# Side-chain swaps in a nanobody against a bacterial R3H domain protein

The nanobody covers a helical face with exposed aromatic side chains, flanked by charged strands and loops, on a SpoIIIJ-associated, single-stranded nucleic acid binding R3H domain protein from candidate-phyla bacteria.

Target sequence: MKIQEYLEKLIKHLGVEDDFEIVLEETDDRLKIAITVPSSDVALLIGNHGETLEALELLTKLSFKDDFVGKRIMLDVNEYRAALENRLKEKAISMAQLVLETKEAQEMYGLNSYERFLVHSVLAEDESLSGIESVSEDRDEERVLVIKLKEA

Starting nanobody: QVQLQESGGGLVQAGGSLRLSCAASEHTYDLYLMGWFRQAPGKEREFVAAIFLENDSTYYADSVKGRFTISRDNAKRTQYLQMSSLKPEDTAVYYCAASDRAGDLYSSREYGYWGQGTQVTVSS

Folding the sequences together gives this model.
Amino acid sequence: MKIQEYLEKLIKHLGVEDDFEIVLEETDDRLKIAITVPSSDVALLIGNHGETLEALELLTKLSFKDDFVGKRIMLDVNEYRAALENRLKEKAISMAQLVLETKEAQEMYGLNSYERFLVHSVLAEDESLSGIESVSEDRDEERVLVIKLKEA
Amino acid sequence: QVQLQESGGGLVQAGGSLRLSCAASEHTYDLYLMGWFRQAPGKEREFVAAIFLENDSTYYADSVKGRFTISRDNAKRTQYLQMSSLKPEDTAVYYCAASDRAGDLYSSREYGYWGQGTQVTVSS
Repeated sequence: MKIQEYLEKLIKHLGVEDDFEIVLEETDDRLKIAITVPSSDVALLIGNHGETLEALELLTKLSFKDDFVGKRIMLDVNEYRAALENRLKEKAISMAQLVLETKEAQEMYGLNSYERFLVHSVLAEDESLSGIESVSEDRDEERVLVIKLKEA
Repeated sequence: QVQLQESGGGLVQAGGSLRLSCAASEHTYDLYLMGWFRQAPGKEREFVAAIFLENDSTYYADSVKGRFTISRDNAKRTQYLQMSSLKPEDTAVYYCAASDRAGDLYSSREYGYWGQGTQVTVSS
């Protein structure tokens, strides 16, 4: 596999010696690449604020754009992106529970588009939060996600 | 660029059913969300349903939950809105929409690709 050999060489060049795993999951419209390295090596692939991971993903996309036409290439290392997503979802649920308890709206700031989607989706999927709605609003220079009670 | 084409609209009696289809151009692999919005005369375009294309999770406006079902056939690059127990209040132009990013799934501004709309009229 050409893409797997590319990633193996790149990971080794970044300083990861042995005992890593690459799992490729291909669908009609996605190629998901899950890399598992020893915990002591994770920072080599993640970098500050995920910047190295973003760069690795970009390099892979550009190197194989003609090999996976029409597919989004997605890269994660030791479930780093999944862990960040789960923390955000937990925060959103906690804030929604506070809304139910206090009856006062709660607001989330500084979320990018995907993060707002995650919050909207987790609140929509939790049956215990059926009285909660979430709305994104423009405020000055940012888009704010508001968690509040549904209107009766 | 992605092009969307709705079909399946028409006139139906209250309590009836209708299935809308939305066919996407062959270049749909960058899409994260597909959905339906509707607009009645004199009203703003409102969210109806959406599907997250990575895992087929579905989301519905409260006014249609339990009556409408969104689904897709990835092989045909088509999404469907099955509408049941139709009410006169469901009368509107229905628009297929898609977004190349996951975001504010309820907001029409999130969706960058739109069909031309198909009329659904529910008579009493």

All structures and outcomes are computed, and none has been confirmed by experiment. Numbering runs sequentially along each chain rather than following an antibody scheme. Every swap is in the binder, and each mutant is compared with its parent, the best design up to that point.

## 1. S107D

Ser107 in CDR3 only grazes target Arg143. The thing to know about S107D is that it greatly strengthens the predicted interaction, and it is carried forward. Asp107 has no stable partner, so its own contacts do not explain the gain. Elsewhere, binder Tyr32 gains a hydrogen bond to target Lys61.

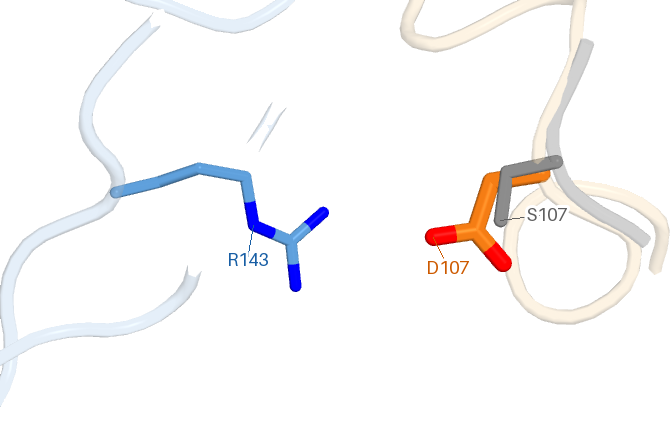
S107D beside target Arg143, with the old side chain gray, the new one orange and the target blue. Each close-up shows one of several predicted models, with close polar atoms joined by dashes; a bond that most other predictions lack is treated as absent in the text.

## 2. L105P/R109K

In CDR3, Leu105 rests on target Phe117 and His120, while Arg109 pairs with target Asp138. Predicted engagement by this mutant wanes sharply. The pose shifts, Pro105 keeps only His120, and Lys109 makes no lasting contact. Either loss could be responsible.

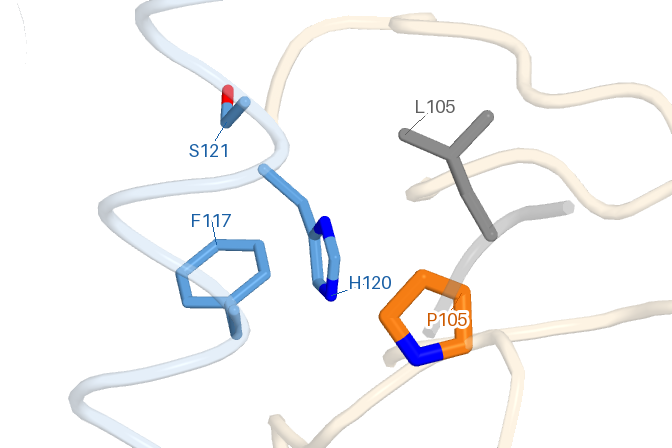
L105P with target Phe117, His120 and Ser121.

## 3. S57R/L105Y/Y106F

Ser57 in CDR2 brushes target Glu125, Leu105 lies against target Phe117 and His120, and Tyr106 shares that histidine. For this mutant, predicted binding is higher, and it becomes the parent. Arg57 forms salt bridges with target Glu85 and Glu125, Tyr105 keeps both partners, and Phe106 adds target Val135. Charge pairing and nonpolar packing may both contribute.

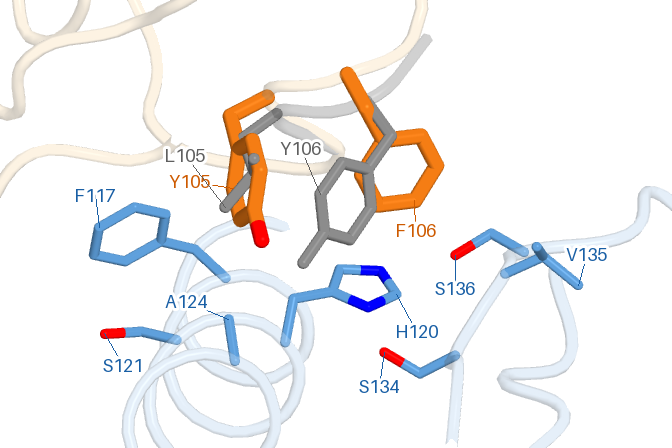
L105Y/Y106F with target Phe117, His120 and Val135.

## 4. D104Q/F106I

Asp104 in CDR3 forms salt bridges with target Arg116 and Arg143 and hydrogen bonds with target His120 and Ser136. Phe106 contacts target His120 and Val135. The notable thing about this pair is that it severely weakens the predicted interaction. No reliable pose emerges. Removing the charge between two arginines is a plausible cause, though F106I may share the blame.

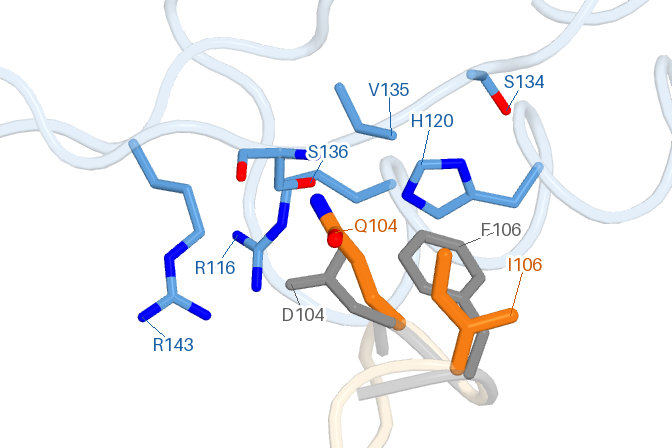
D104Q/F106I laid onto the parent's pose, near target Arg116, His120, Val135 and Arg143.

## 5. R57H/Y59W/F106R

Arg57 pairs with target Glu85 and Glu125, Tyr59 in CDR2 lies along target Phe117, Ser121 and Glu125, and Phe106 meets target His120 and Val135. Modelled engagement falls steeply. The binder cannot be placed with confidence, so lost salt bridges, crowding and a charge against valine remain only possible explanations.

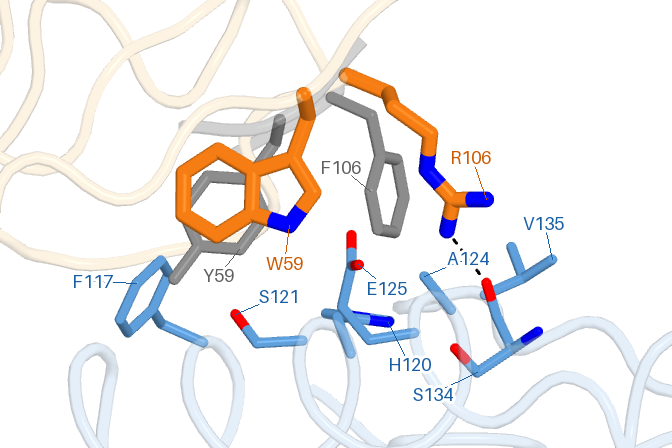
Y59W/F106R with target Phe117, His120, Glu125 and Val135.

## 6. E54Y

Glu54 in CDR2 pairs with target Lys61, sits near the like-charged target Glu57, and bonds through its backbone to target Arg30. For E54Y, predicted binding is about steady, and the parent stays. Tyr54 keeps the backbone bond, touches target Met74 and hydrogen-bonds to target Arg81, which may offset the lost salt bridge.

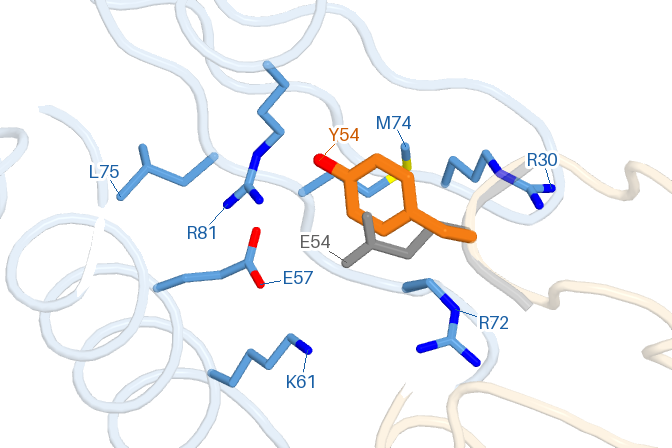
E54Y with target Arg30, Lys61, Met74 and Arg81.

## 7. R101K

Arg101 in CDR3 makes glancing contact with target Ser113. The point about R101K is that it leaves the predicted interaction essentially alone, and it is not kept. Lysine is equally peripheral and preserves the charge, which probably explains the tolerance.

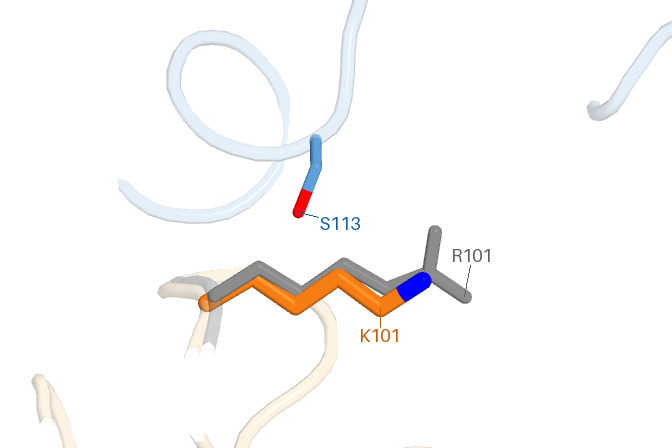
R101K beside target Ser113.

## 8. Y32F/Y59E/F106L

Tyr32 in CDR1 hydrogen-bonds to target Glu57 and Lys61. Tyr59 covers target Phe117, Ser121 and Glu125, and Phe106 adjoins target His120 and Val135. Predicted engagement wanes drastically, leaving no dependable pose. The missing hydroxyl, reduced aromatic packing or an acid facing Glu125 could each be costly.

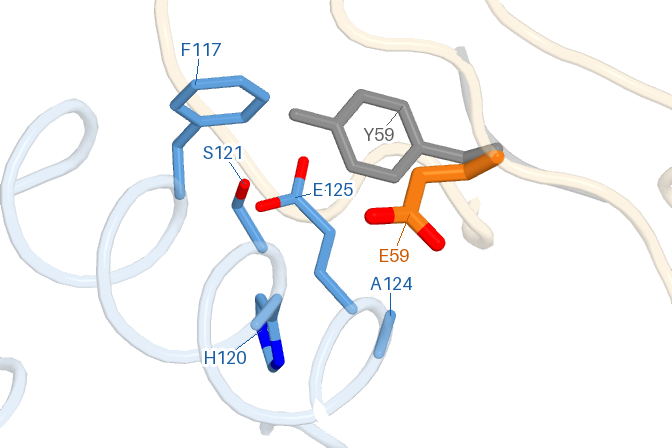
Y59E laid onto the parent's pose, near target Phe117, Ser121 and Glu125.

## 9. Y32F/R101P/Y105F

Tyr32 bonds to target Glu57 and Lys61, Arg101 skims target Ser113, and Tyr105 sits against target Phe117 and His120. For this mutant, computed binding is much lower. Phe32 contacts target Tyr114 and Phe117 instead, Pro101 stays peripheral, and Phe105 adds target Ser121. The lost hydrogen bonds or a proline-constrained loop may account for the drop.

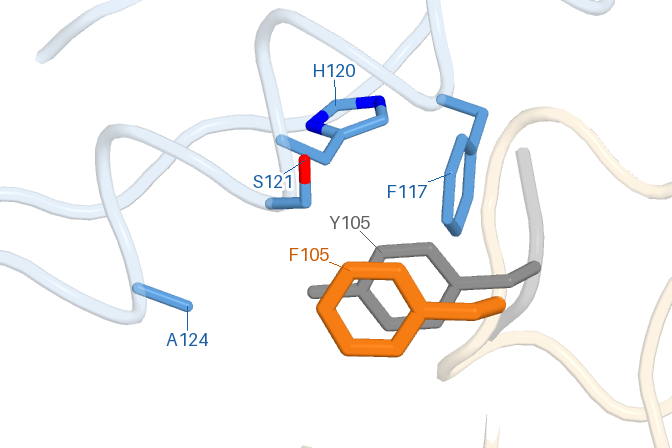
Y105F with target Phe117, His120 and Ser121.

## 10. R57K/A102Q

Arg57 bridges target Glu85 and Glu125. Ala102 in CDR3 touches target Phe117 and bonds through its backbone to target Ser113. What matters about these swaps is that they greatly weaken the predicted interaction. Lys57 retains only Glu125, Gln102 adds target Tyr114, and binder Tyr59 loses its hydrogen bond to target Ser121. Lysine's shorter reach or glutamine's bulk may disturb the fit.

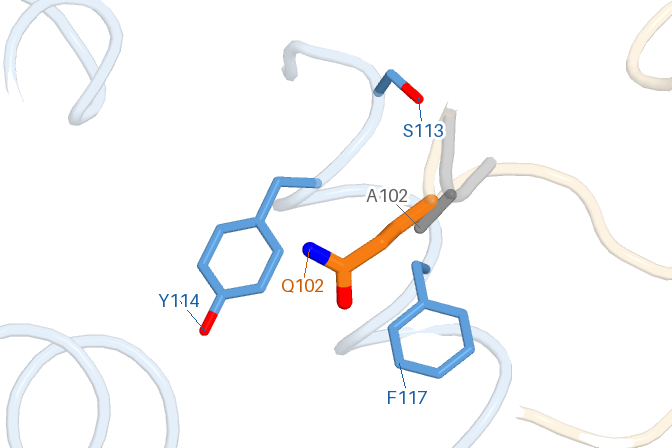
A102Q with target Ser113, Tyr114 and Phe117.

## 11. D56R/D104G/E110W

Asp56 in CDR2 pairs with target Arg30. In CDR3, Asp104 pairs with target Arg116 and Arg143, and Glu110 shares the latter. Expected engagement fades markedly, and the pose is uncertain. Stripping these arginines of their acidic partners is the likely cost, although no swap is isolated.

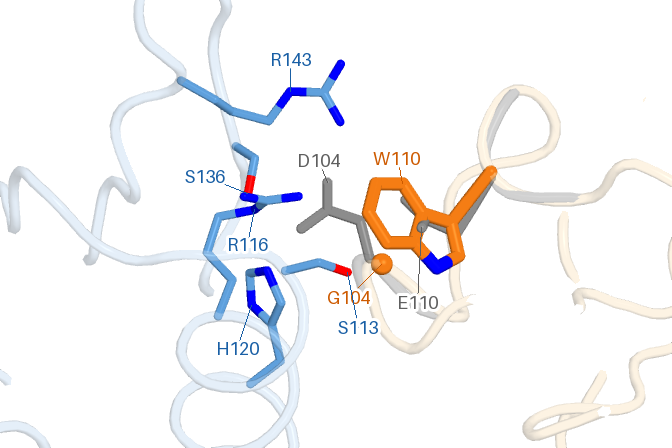
D104G/E110W laid onto the parent's pose, near target Arg116, His120 and Arg143.

## 12. Y29F/E54D

Tyr29 in CDR1 leans on target Lys65 and hydrogen-bonds to its backbone, while Glu54 pairs with target Lys61 near target Glu57. For Y29F/E54D, predicted binding is higher, and both swaps are kept. Phe29 contacts target Leu62 and Lys65, Asp54 pairs with target Arg72 and touches target Met74, and binder Leu33 regains target Phe117. Added nonpolar contact and less repulsion from Glu57 may both help.

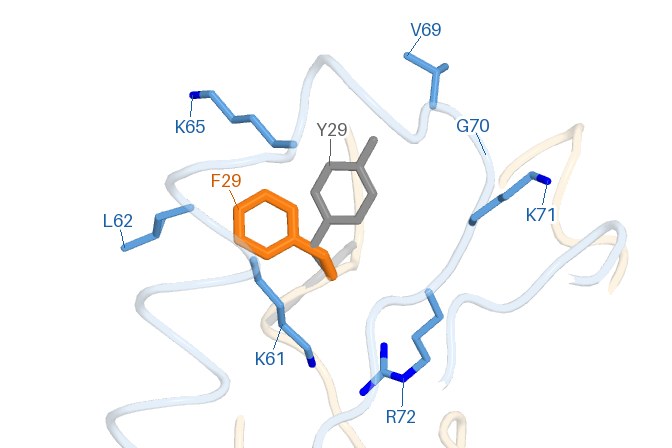
Y29F with target Lys61, Leu62 and Lys65.

## 13. R57T/G103I/Y105N

Arg57 pairs with target Glu125. Gly103 in CDR3 lightly touches target Ser113, Phe117 and His120, and Tyr105 covers the latter two. The thing to note about this mutant is that it greatly weakens the modelled interaction. With no trustworthy pose, a lost charge, a crowded loop and a missing ring are all candidate causes.

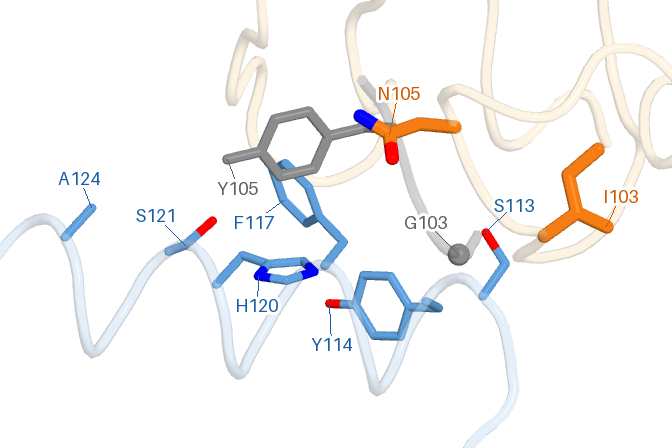
G103I/Y105N with target Ser113, Phe117 and His120.

## 14. D54T

Asp54 pairs with target Arg72 and contacts target Arg30 and Met74. Predicted engagement by the D54T mutant wanes sharply. Thr54 keeps Arg30 and Met74 but loses the salt bridge, and binder Tyr32 releases target Lys61. Threonine apparently lacks the compensating contacts that tyrosine made in an earlier parent.

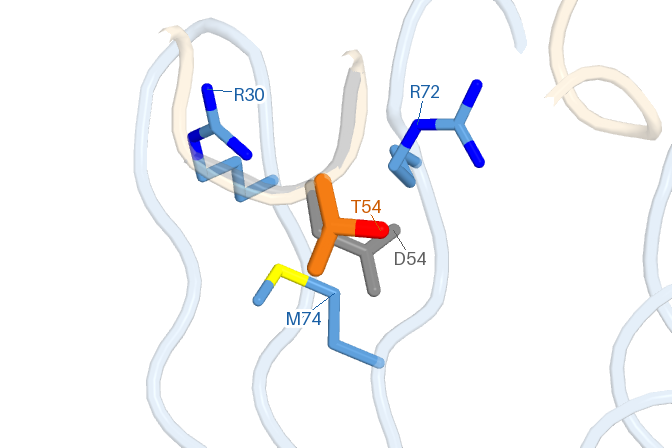
D54T with target Arg30, Arg72 and Met74.

## 15. L33Y

Leu33 in CDR1 rests against target Phe117. For L33Y, predicted binding is much lower. Tyr33 finds no stable partner, and binder Tyr32 loses its bonds to target Glu57 and Lys61, suggesting that the larger ring unsettles CDR1.

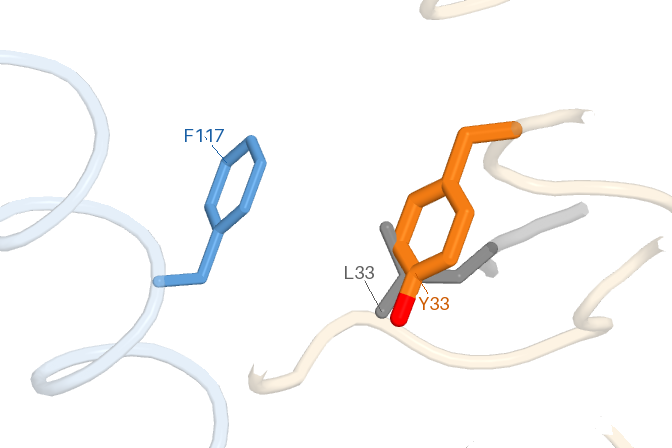
L33Y beside target Phe117.

## The resulting design and the target's preferences

The best design is mutant 12, carrying Y29F/E54D/S57R/L105Y/Y106F/S107D, and its predicted binding is far stronger than that of the starting nanobody.

Final sequence: QVQLQESGGGLVQAGGSLRLSCAASEHTFDLYLMGWFRQAPGKEREFVAAIFLDNDRTYYADSVKGRFTISRDNAKRTQYLQMSSLKPEDTAVYYCAASDRAGDYFDSREYGYWGQGTQVTVSS

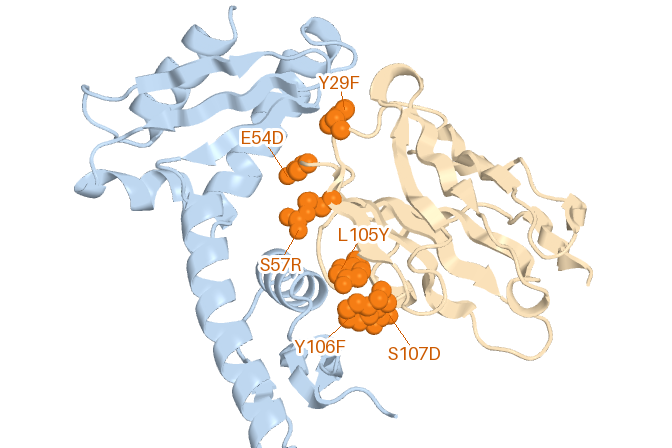
The final complex, with the target pale blue, the binder pale orange and the changed side chains as orange spheres.

The predictions favor aromatic binder residues at 59, 105 and 106 around target Phe117 and His120, with leucine at 33. Around this core they favor complementary charges: binder Asp104 against target Arg116 and Arg143, Asp54 against target Arg72, and Arg57 against target Glu125. In CDR1, Phe29 and Tyr32 suit the helix bearing target Lys61. Binder Asp107 is strongly favored without an evident partner, while 101 accepts arginine or lysine.

Single swaps argue against threonine at 54 and tyrosine at 33. Less certainly, because the evidence comes from combined swaps, the predictions favor keeping 102 and 103 small and avoiding proline in CDR3, loss of the Tyr32 hydroxyl, and removal of acids that face the target's arginines.